A nanobody against Aladin

The starting design was a nanobody of 124 residues, modelled against Aladin from Pentapetalae, with its CDR2 loop along a target strand and CDR3 alongside. No measured structures or affinities underlie this account; every pose and outcome is a prediction. Numbering is sequential along each chain, not by an antibody scheme.

Target sequence: MLKWSPSGDSFFSAKFDGTFYLWETNTWTSEQWSSSSGFVTGAQWDRDGRIILLAFSGSLTLGSVHFASKPPSLDAHLLPVELPEIMSLTGSRGIDKVAWDASCERLAVSYKGGDEAYNGLIAIFDTRRTPLISASLIGFIRGPGESPRPLTFAFHNKFKQGSLLSVCWSSGFCCTYPLIFHS

Starting nanobody: QVQLQESGGGLVQAGDSLRLSCAASGRTFSISAAGWFRQAPGKEREFVAGITFSLGLQHYADFVKGRFTISRDNVKNTVYLQMNSLKPEDTAVYYCAARLRFSQLGKAENYNYWGQGTQVTVSS

Predicted starting complex, target first:
């Protein structure tokens, strides 16, 4: 997995053995990290390139990397972001994919497995930065067709009234979901 | 408060392995990360390895990468350092440290609680 920060001043890379690297791109130095929570399944930069959210194959908790200083510094705080209702409601054991809208207020999460009623859904969270990231469950999105599972999903970059999430479902349908902000 | 107690140090031959343990007691639910540091005579304390508690994210000093593995047992509130392929240069007092707030794992000033240390001696 490879992810450029929005400005290109930072770079993220991850291997399937559970190692991942935080890079600064001025001199291409890096910090290597290892995960006991499985390999990185998703990585999403915030708009400013100051935070990267990480999802892991063996955890329901996301990691957030908060860079303490601007590049080329790699000084960062690695903090958990809890998704508390997901385990109790779904019985899931891990996160599959994540998407984070440009304003960093909506987070879409797919997860592995789940109890009968919750299998194959996308969980939608409201996220806040104060300055730590917290997430509150808003609800779930279900796909049309037989036993749908989300293959891929992303937020559109420009939607004034809120977030627009597009999803490609395993059932062969592609759907667009408006998520309206209320604040 | 949190109390840390190291164990597992000793005298070994070059090439041998040791496993250090650090048992945490007290208000352990607030610990966010733990680390191992070492100090040889006449040298400054240096970072060896660190691990975050909720996700088990690990970082190692360059000189021990590949030979040492940090791990934790959430049930026992215990952190381990598995040290393989030991060299005489690894001879030091090894300290366990814990912190309540997240920050960079490799800096000693970021740790709130420290153990008393356990001696590791590696003879050639």
């Amino acid at each position: 997995m490879l992810k450029w920060s929005p400005s290109g001043d930072s770079f993220f890379s991850a291997k399937f053995d559970g190692t991942f690297y935080l890079w600064e791109t001025n001199t291409w130095t890096s910090e290597q990290w290892s995960s006991s929570s499985g390999f990185v399944t998703g990585a999403q930069w915030d708009r400013d390139g100051r935070i990267i959210l990480l999802a892991f194959s063996g955890s329901l908790t996301l990691g957030s990397v908060h860079f303490a200083s601007k590049p080329p510094s790699l000084d960062a705080h690695l903090l958990p972001v809890e998704l508390p209702e997901i385990m109790s409601l779904t019985g899931s054991r891990g996160i599959d994919k994540v998407a984070w809208d440009a304003s960093c207020e909506r987070l879409a999460v797919s997860y592995k497995g789940g109890d009968e009623a919750y299998n194959g859904l996308i969980a939608i969270f409201d996220t806040r930065r104060t300055p730590l990231i917290s997430a509150s469950l808003i609800g779930f999105i279900r796909g049309p067709g037989e036993s749908p599972r989300p293959l891929t999903f992303a937020f559109h970059n420009k939607f004034k009234q809120g977030s627009l999430l597009s999803v490609c479902w395993s059932s062969g349908f592609c759907c667009t979901y408006p998520l309206i902000f209320h604040s | 408060q949190v109390q840390l107690q190291e164990s597992g140090g000793g005298l070994v031959q070059a090439g041998d392995s040791l496993r250090l343990s650090c048992a945490a007691s007290g208000r352990t639910f607030s610990i966010s990360a733990a680390g191992w540091f070492r100090q040889a005579p006449g040298k400054e304390r240096e970072f060896v390895a660190g691990i975050t508690f909720s996700l088990g994210l690990q970082h190692y000093a360059d000189f021990v990468k590949g030979r040492f593995t940090i791990s934790r047992d959430n049930v026992k509130n215990t952190v381990y350092l598995q040290m393989n392929s030991l060299k005489p240069e690894d001879t030091a007092v090894y300290y366990c440290a814990a912190r309540l707030r997240f920050s960079q794992l490799g800096k000693a000033e970021n740790y709130n609680y420290w153990g008393q240390g356990t001696q590791v001696t590696v003879s050639s």

In CDR2, Gly56 and Gln58 made backbone hydrogen bonds with target Ser36 and Ser34, while Leu57 lay against a hydrophobic patch around target Trp33. In CDR3, Phe102 rested on target Leu79 and Pro80, and Leu105 on target Trp33. Each design below altered the nanobody and was compared with the reference, the best design up to that point.

The first design combined p.Gln58Gly, p.His59Tyr and p.Phe102Met. Gln58 had bonded to target Ser34 and Ser36, His59 had touched target Glu31, Gln32 and Trp33, and Phe102 target His77, Leu79 and Pro80. The predicted verdict was a large loss. No reliable pose emerged; glycine may have loosened the strand pairing.

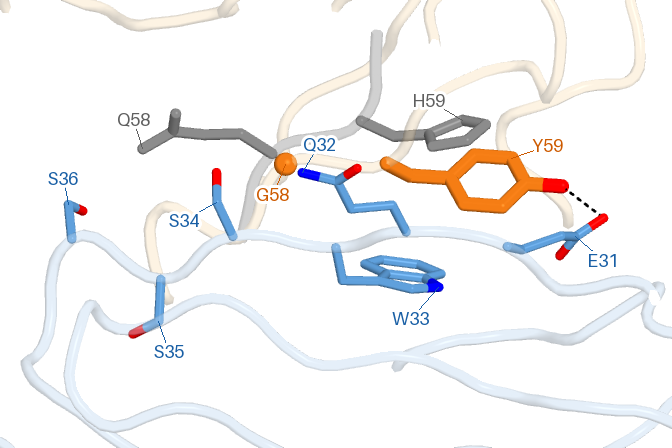
Substitutions p.His59Tyr and p.Gln58Gly near target Glu31 to Ser36, with old side chains gray, new ones orange and target residues blue. Throughout, dashed lines are the polar contacts of just the one model drawn; only those that persist from model to model count as bonds in the text.

Next came p.Ser54Phe and p.Phe102Tyr, where both old residues met target Pro80. On this target, the pair was a probable improvement. Phe54 spread across target Leu78, Leu79 and Pro80, while Tyr102 kept its predecessor's packing but lost a backbone hydrogen bond to target His77. Broader hydrophobic cover plausibly helped, though neither substitution was tested alone. This became the reference.

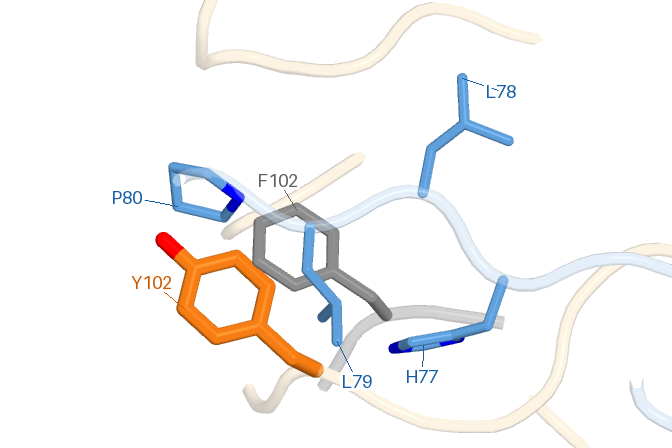
Substitution p.Phe102Tyr beside target His77 to Pro80.

Another design made p.Thr52Leu, p.Phe54Ser and p.Leu57Ile. Thr52 had grazed target Leu78, Phe54 had covered target Leu78 to Pro80, and Leu57 had touched target Phe20, Trp33, Ser35, Phe56 and Leu78. Against the reference, predicted affinity fell sharply. The pose was uncertain, perhaps because two hydrophobic contacts were disturbed together.

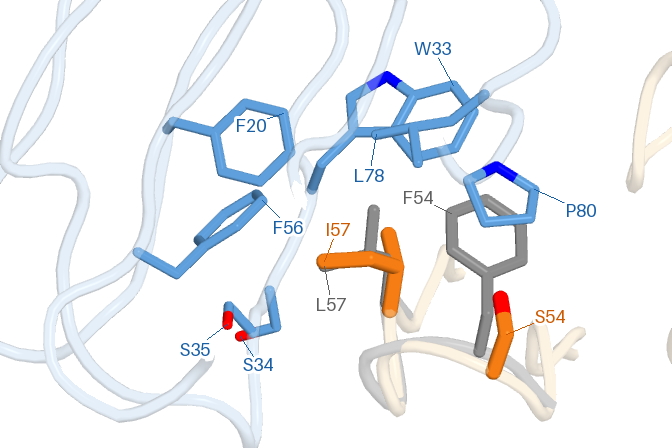
Substitutions p.Leu57Ile and p.Phe54Ser near target Trp33, Phe56 and Pro80.

The set p.Leu55Ser, p.Gln58Ile and p.Tyr102Leu replaced residues touching, respectively, target Ser37, Phe56 and Thr61; Ser34 and Ser36; and Leu79 and Pro80. The computed outcome was strongly negative for binding. No dependable pose explained it, though serine offers little nonpolar surface and isoleucine lacks glutamine's hydrogen-bonding amide.

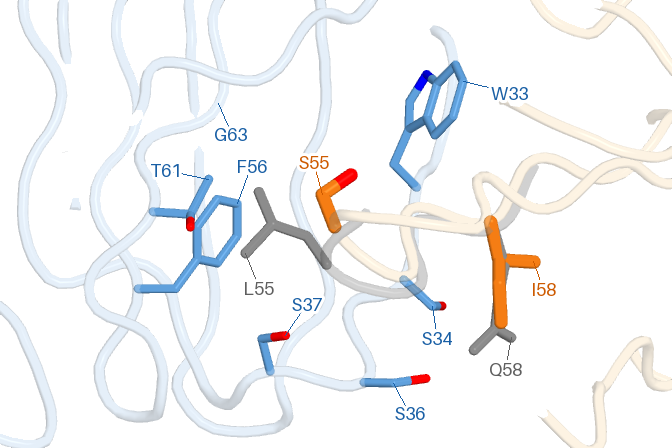
Substitutions p.Leu55Ser and p.Gln58Ile, laid onto the reference pose near target Ser34, Ser36 and Phe56.

The substitutions p.Leu55Phe, p.Gln58His and p.Ser103Trp changed the same two CDR2 positions and a serine that brushed target His77. The complex was expected to form far less readily. Its placement was unresolved, but three new rings may have crowded the interface.

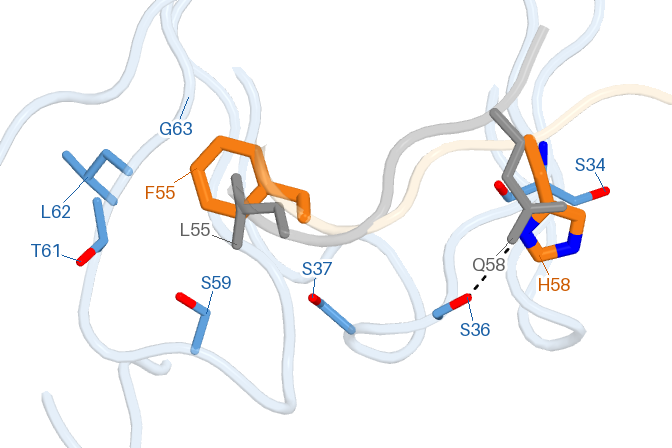
Substitutions p.Leu55Phe and p.Gln58His near target Ser34, Ser36 and Thr61.

Then p.Phe54Ser and p.Leu57Ile, at the contacts with target Leu78 to Pro80 and the Trp33 patch, were tried with Thr52 retained. The modelled verdict was a heavy loss, with no trustworthy pose. This pair thus sufficed for a large drop without Leu52.

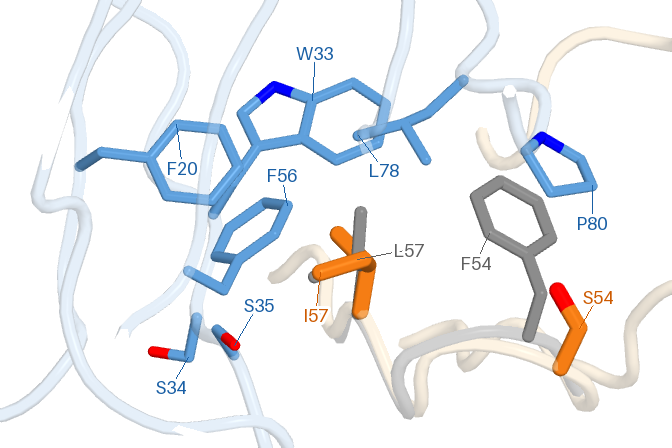
Substitutions p.Leu57Ile and p.Phe54Ser near target Phe20, Trp33 and Leu78.

The following design carried p.Leu57Pro, p.Tyr102Asn and p.Lys107Phe. Leu57 had occupied the target's Trp33 patch, Tyr102 had covered target Leu79 and Pro80, and Lys107 had formed a salt bridge with target Asp75. Severe impairment was predicted, and the pose remained unsettled. Proline could distort the paired backbone, while the other substitutions removed a ring and a charge.

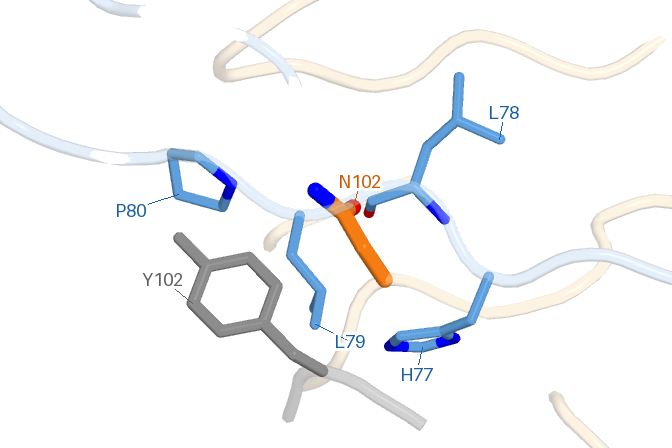
Substitution p.Tyr102Asn, laid onto the reference pose beside target His77 to Pro80.

The substitutions p.Thr52Leu, p.Gly106Lys and p.Asn112Asp fell at sparsely engaged positions: Thr52 skimmed target Leu78, and the others had no lasting partner. Relative to the reference, predicted affinity rose greatly. Leu52 packed against target Trp33 and Leu78, Lys106 formed a salt bridge with target Glu31, and Asp112 stayed unengaged. The added packing and charge pairing probably helped, although their shares are unknown. All three were carried into the new reference.

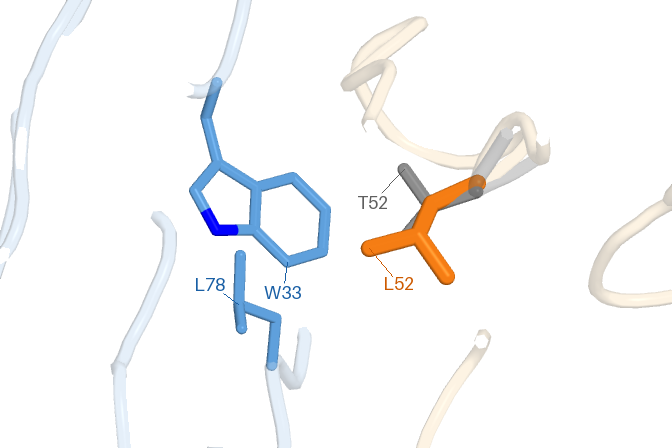
Substitution p.Thr52Leu with target Trp33 and Leu78.

In this reference, p.Leu55Gln and p.Leu57Gln replaced leucines that both touched target Phe56, with Leu55 also meeting target Ser37, and Leu57 target Trp33 and Ser35. The computed result was strongly unfavorable for binding. No credible pose was found; polar amides probably suited this aromatic surface poorly.

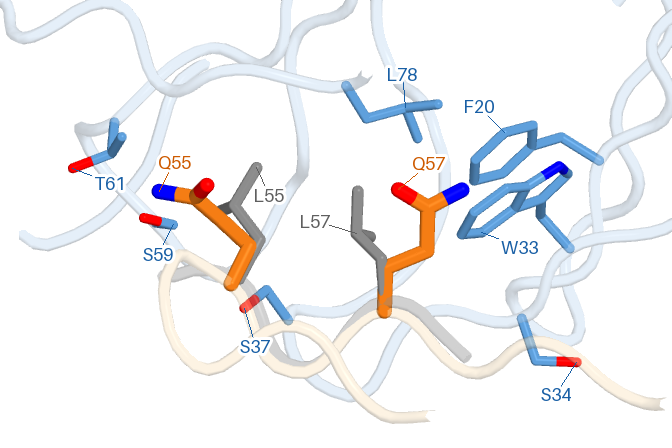
Substitutions p.Leu55Gln and p.Leu57Gln, laid onto the reference pose near target Trp33, Ser37 and Leu78.

The pair p.Phe54Tyr and p.Tyr102His altered both rings on target Leu79 and Pro80. The complex was predicted to form less readily. Both new rings kept those contacts, but Tyr54 exchanged packing on target Leu78 for a hydrogen bond to its backbone. Greater polarity may have been costly on this nonpolar stretch.

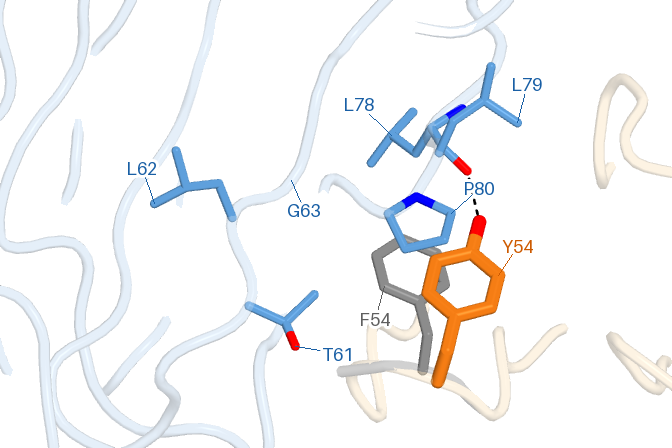
Substitution p.Phe54Tyr near target Leu78 to Pro80.

Another design joined p.Phe54Tyr and p.Tyr102Arg, at those same rings, to p.Leu105Val, where leucine lay on target Trp33. The predicted verdict was a loss. Tyr54 retained only target Pro80, Arg102 shifted to target His77, and Val105 still reached target Trp33. Thinner cover of target Leu78 to Pro80 was a likely cause.

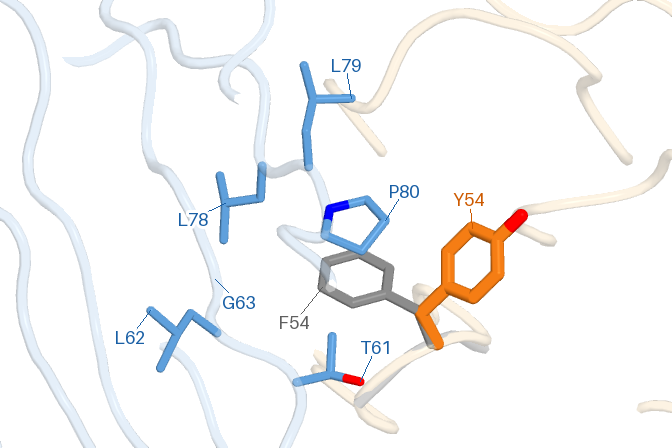
Substitution p.Phe54Tyr near target Thr61 to Gly63 and Leu78 to Pro80.

Next were p.Gly56Thr, p.Leu57Val and p.Gln104Thr. Gly56 had bonded to target Ser36, Leu57 had met target Trp33, Ser35 and Phe56, and Gln104 had skimmed target Ala68, Ala76 and His77. Major impairment was the modelled result. Thr56 kept the backbone pairing, Thr104 packed on target Ala76, and Val57 gained target Phe20 and Leu78 but lost target Phe56. Leu52 left target Trp33. Branching near the CDR2 backbone may have upset the fit, despite new hydrogen bonds from Gln58 and His59.

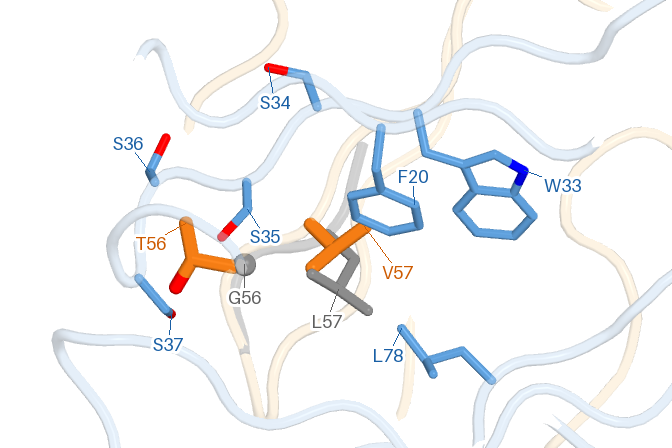
Substitutions p.Leu57Val and p.Gly56Thr near target Trp33 to Ser37.

The pair p.Phe54Ser and p.Leu57Ile, on the target's two hydrophobic patches, returned with p.Leu100Gly, at a position without steady contact. Predicted affinity dropped far below the reference. Ser54 held only target Pro80, and Gly100 had no partner. Ile57 added target Phe20 and Leu78, and Lys106 reached target Asp75, but Leu52 and Leu105 left target Trp33 and Gln58 lost its bond to target Ser36. Those losses apparently outweighed the gains.

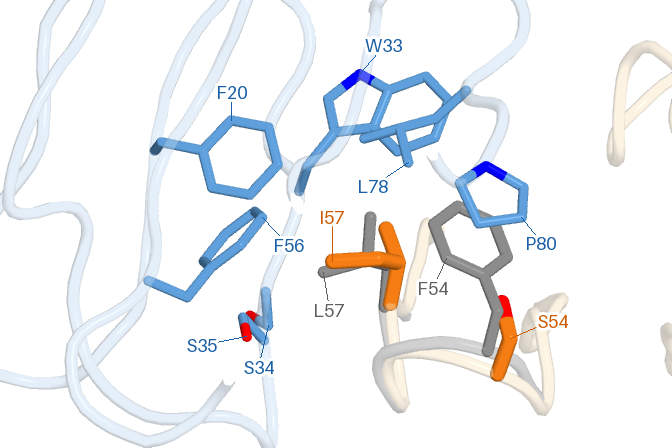
Substitutions p.Leu57Ile and p.Phe54Ser near target Phe20, Trp33 and Pro80.

Then p.Phe54Ser, removing the ring from target Leu78 to Pro80, accompanied p.Arg99Gln, at another unengaged position. The computed outcome was negative for binding. Ser54 again touched only target Pro80, and Gln99 stayed unengaged. Lost packing was the likely reason, and the milder decline suggested that Ile57 had added to the earlier losses.

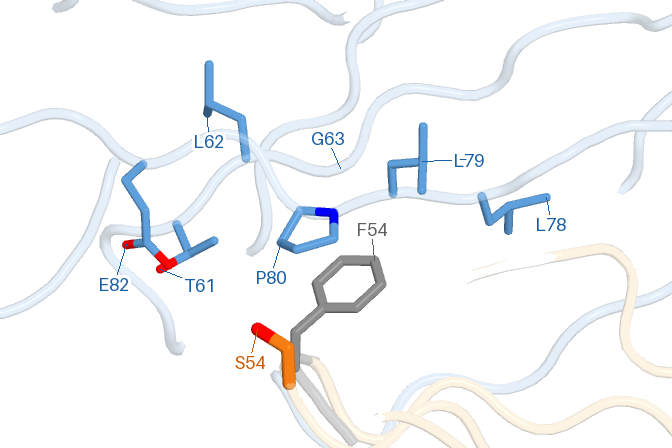
Substitution p.Phe54Ser near target Leu78 to Pro80.

The pair p.Phe54Met and p.Gln58Asn changed the contacts with target Leu78 to Pro80 and with target Ser34 and Ser36. The complex was expected to form much less readily. Met54 reached only target Pro80, and Asn58 kept just the backbone bond to target Ser34, probably being too short to reach target Ser36. Leu55 shifted from target Phe56 toward target Gly63, Leu79 and Pro80.

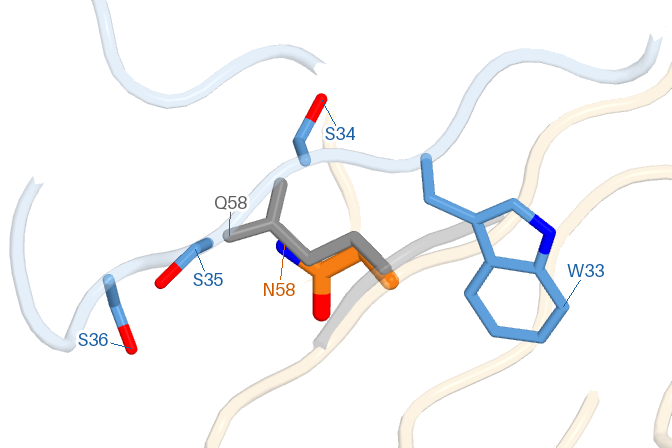
Substitution p.Gln58Asn beside target Trp33 to Ser36.

The best design overall carried p.Thr52Leu, p.Ser54Phe, p.Phe102Tyr, p.Gly106Lys and p.Asn112Asp. It was predicted to bind far better than the start, with a confidently modelled interface.

Final nanobody: QVQLQESGGGLVQAGDSLRLSCAASGRTFSISAAGWFRQAPGKEREFVAGILFFLGLQHYADFVKGRFTISRDNVKNTVYLQMNSLKPEDTAVYYCAARLRYSQLKKAENYDYWGQGTQVTVSS

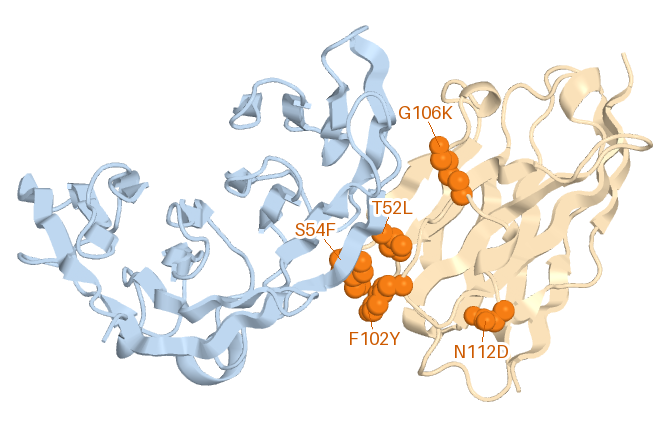
The final complex, with the target pale blue, the nanobody pale orange and side chains differing from the start as orange spheres.

The predictions favor a CDR2 paired with the target's backbone through Gly56 and Gln58, with the glutamine reaching target Ser36 and His59 lying against target Glu31 to Trp33. They favor leucines at binder positions 52, 55, 57 and 105 to cover target Trp33, Phe56 and Leu78, the aromatic Phe54 and Tyr102 over target Leu79 and Pro80, and a positive Lys106 opposite target Glu31. They disfavor replacing Phe54 with smaller, more flexible or more polar residues, putting beta-branched residues, proline or glutamine at 57, and disturbing Leu55 or Gln58. Because substitutions always came in groups, each single-position preference remains an inference.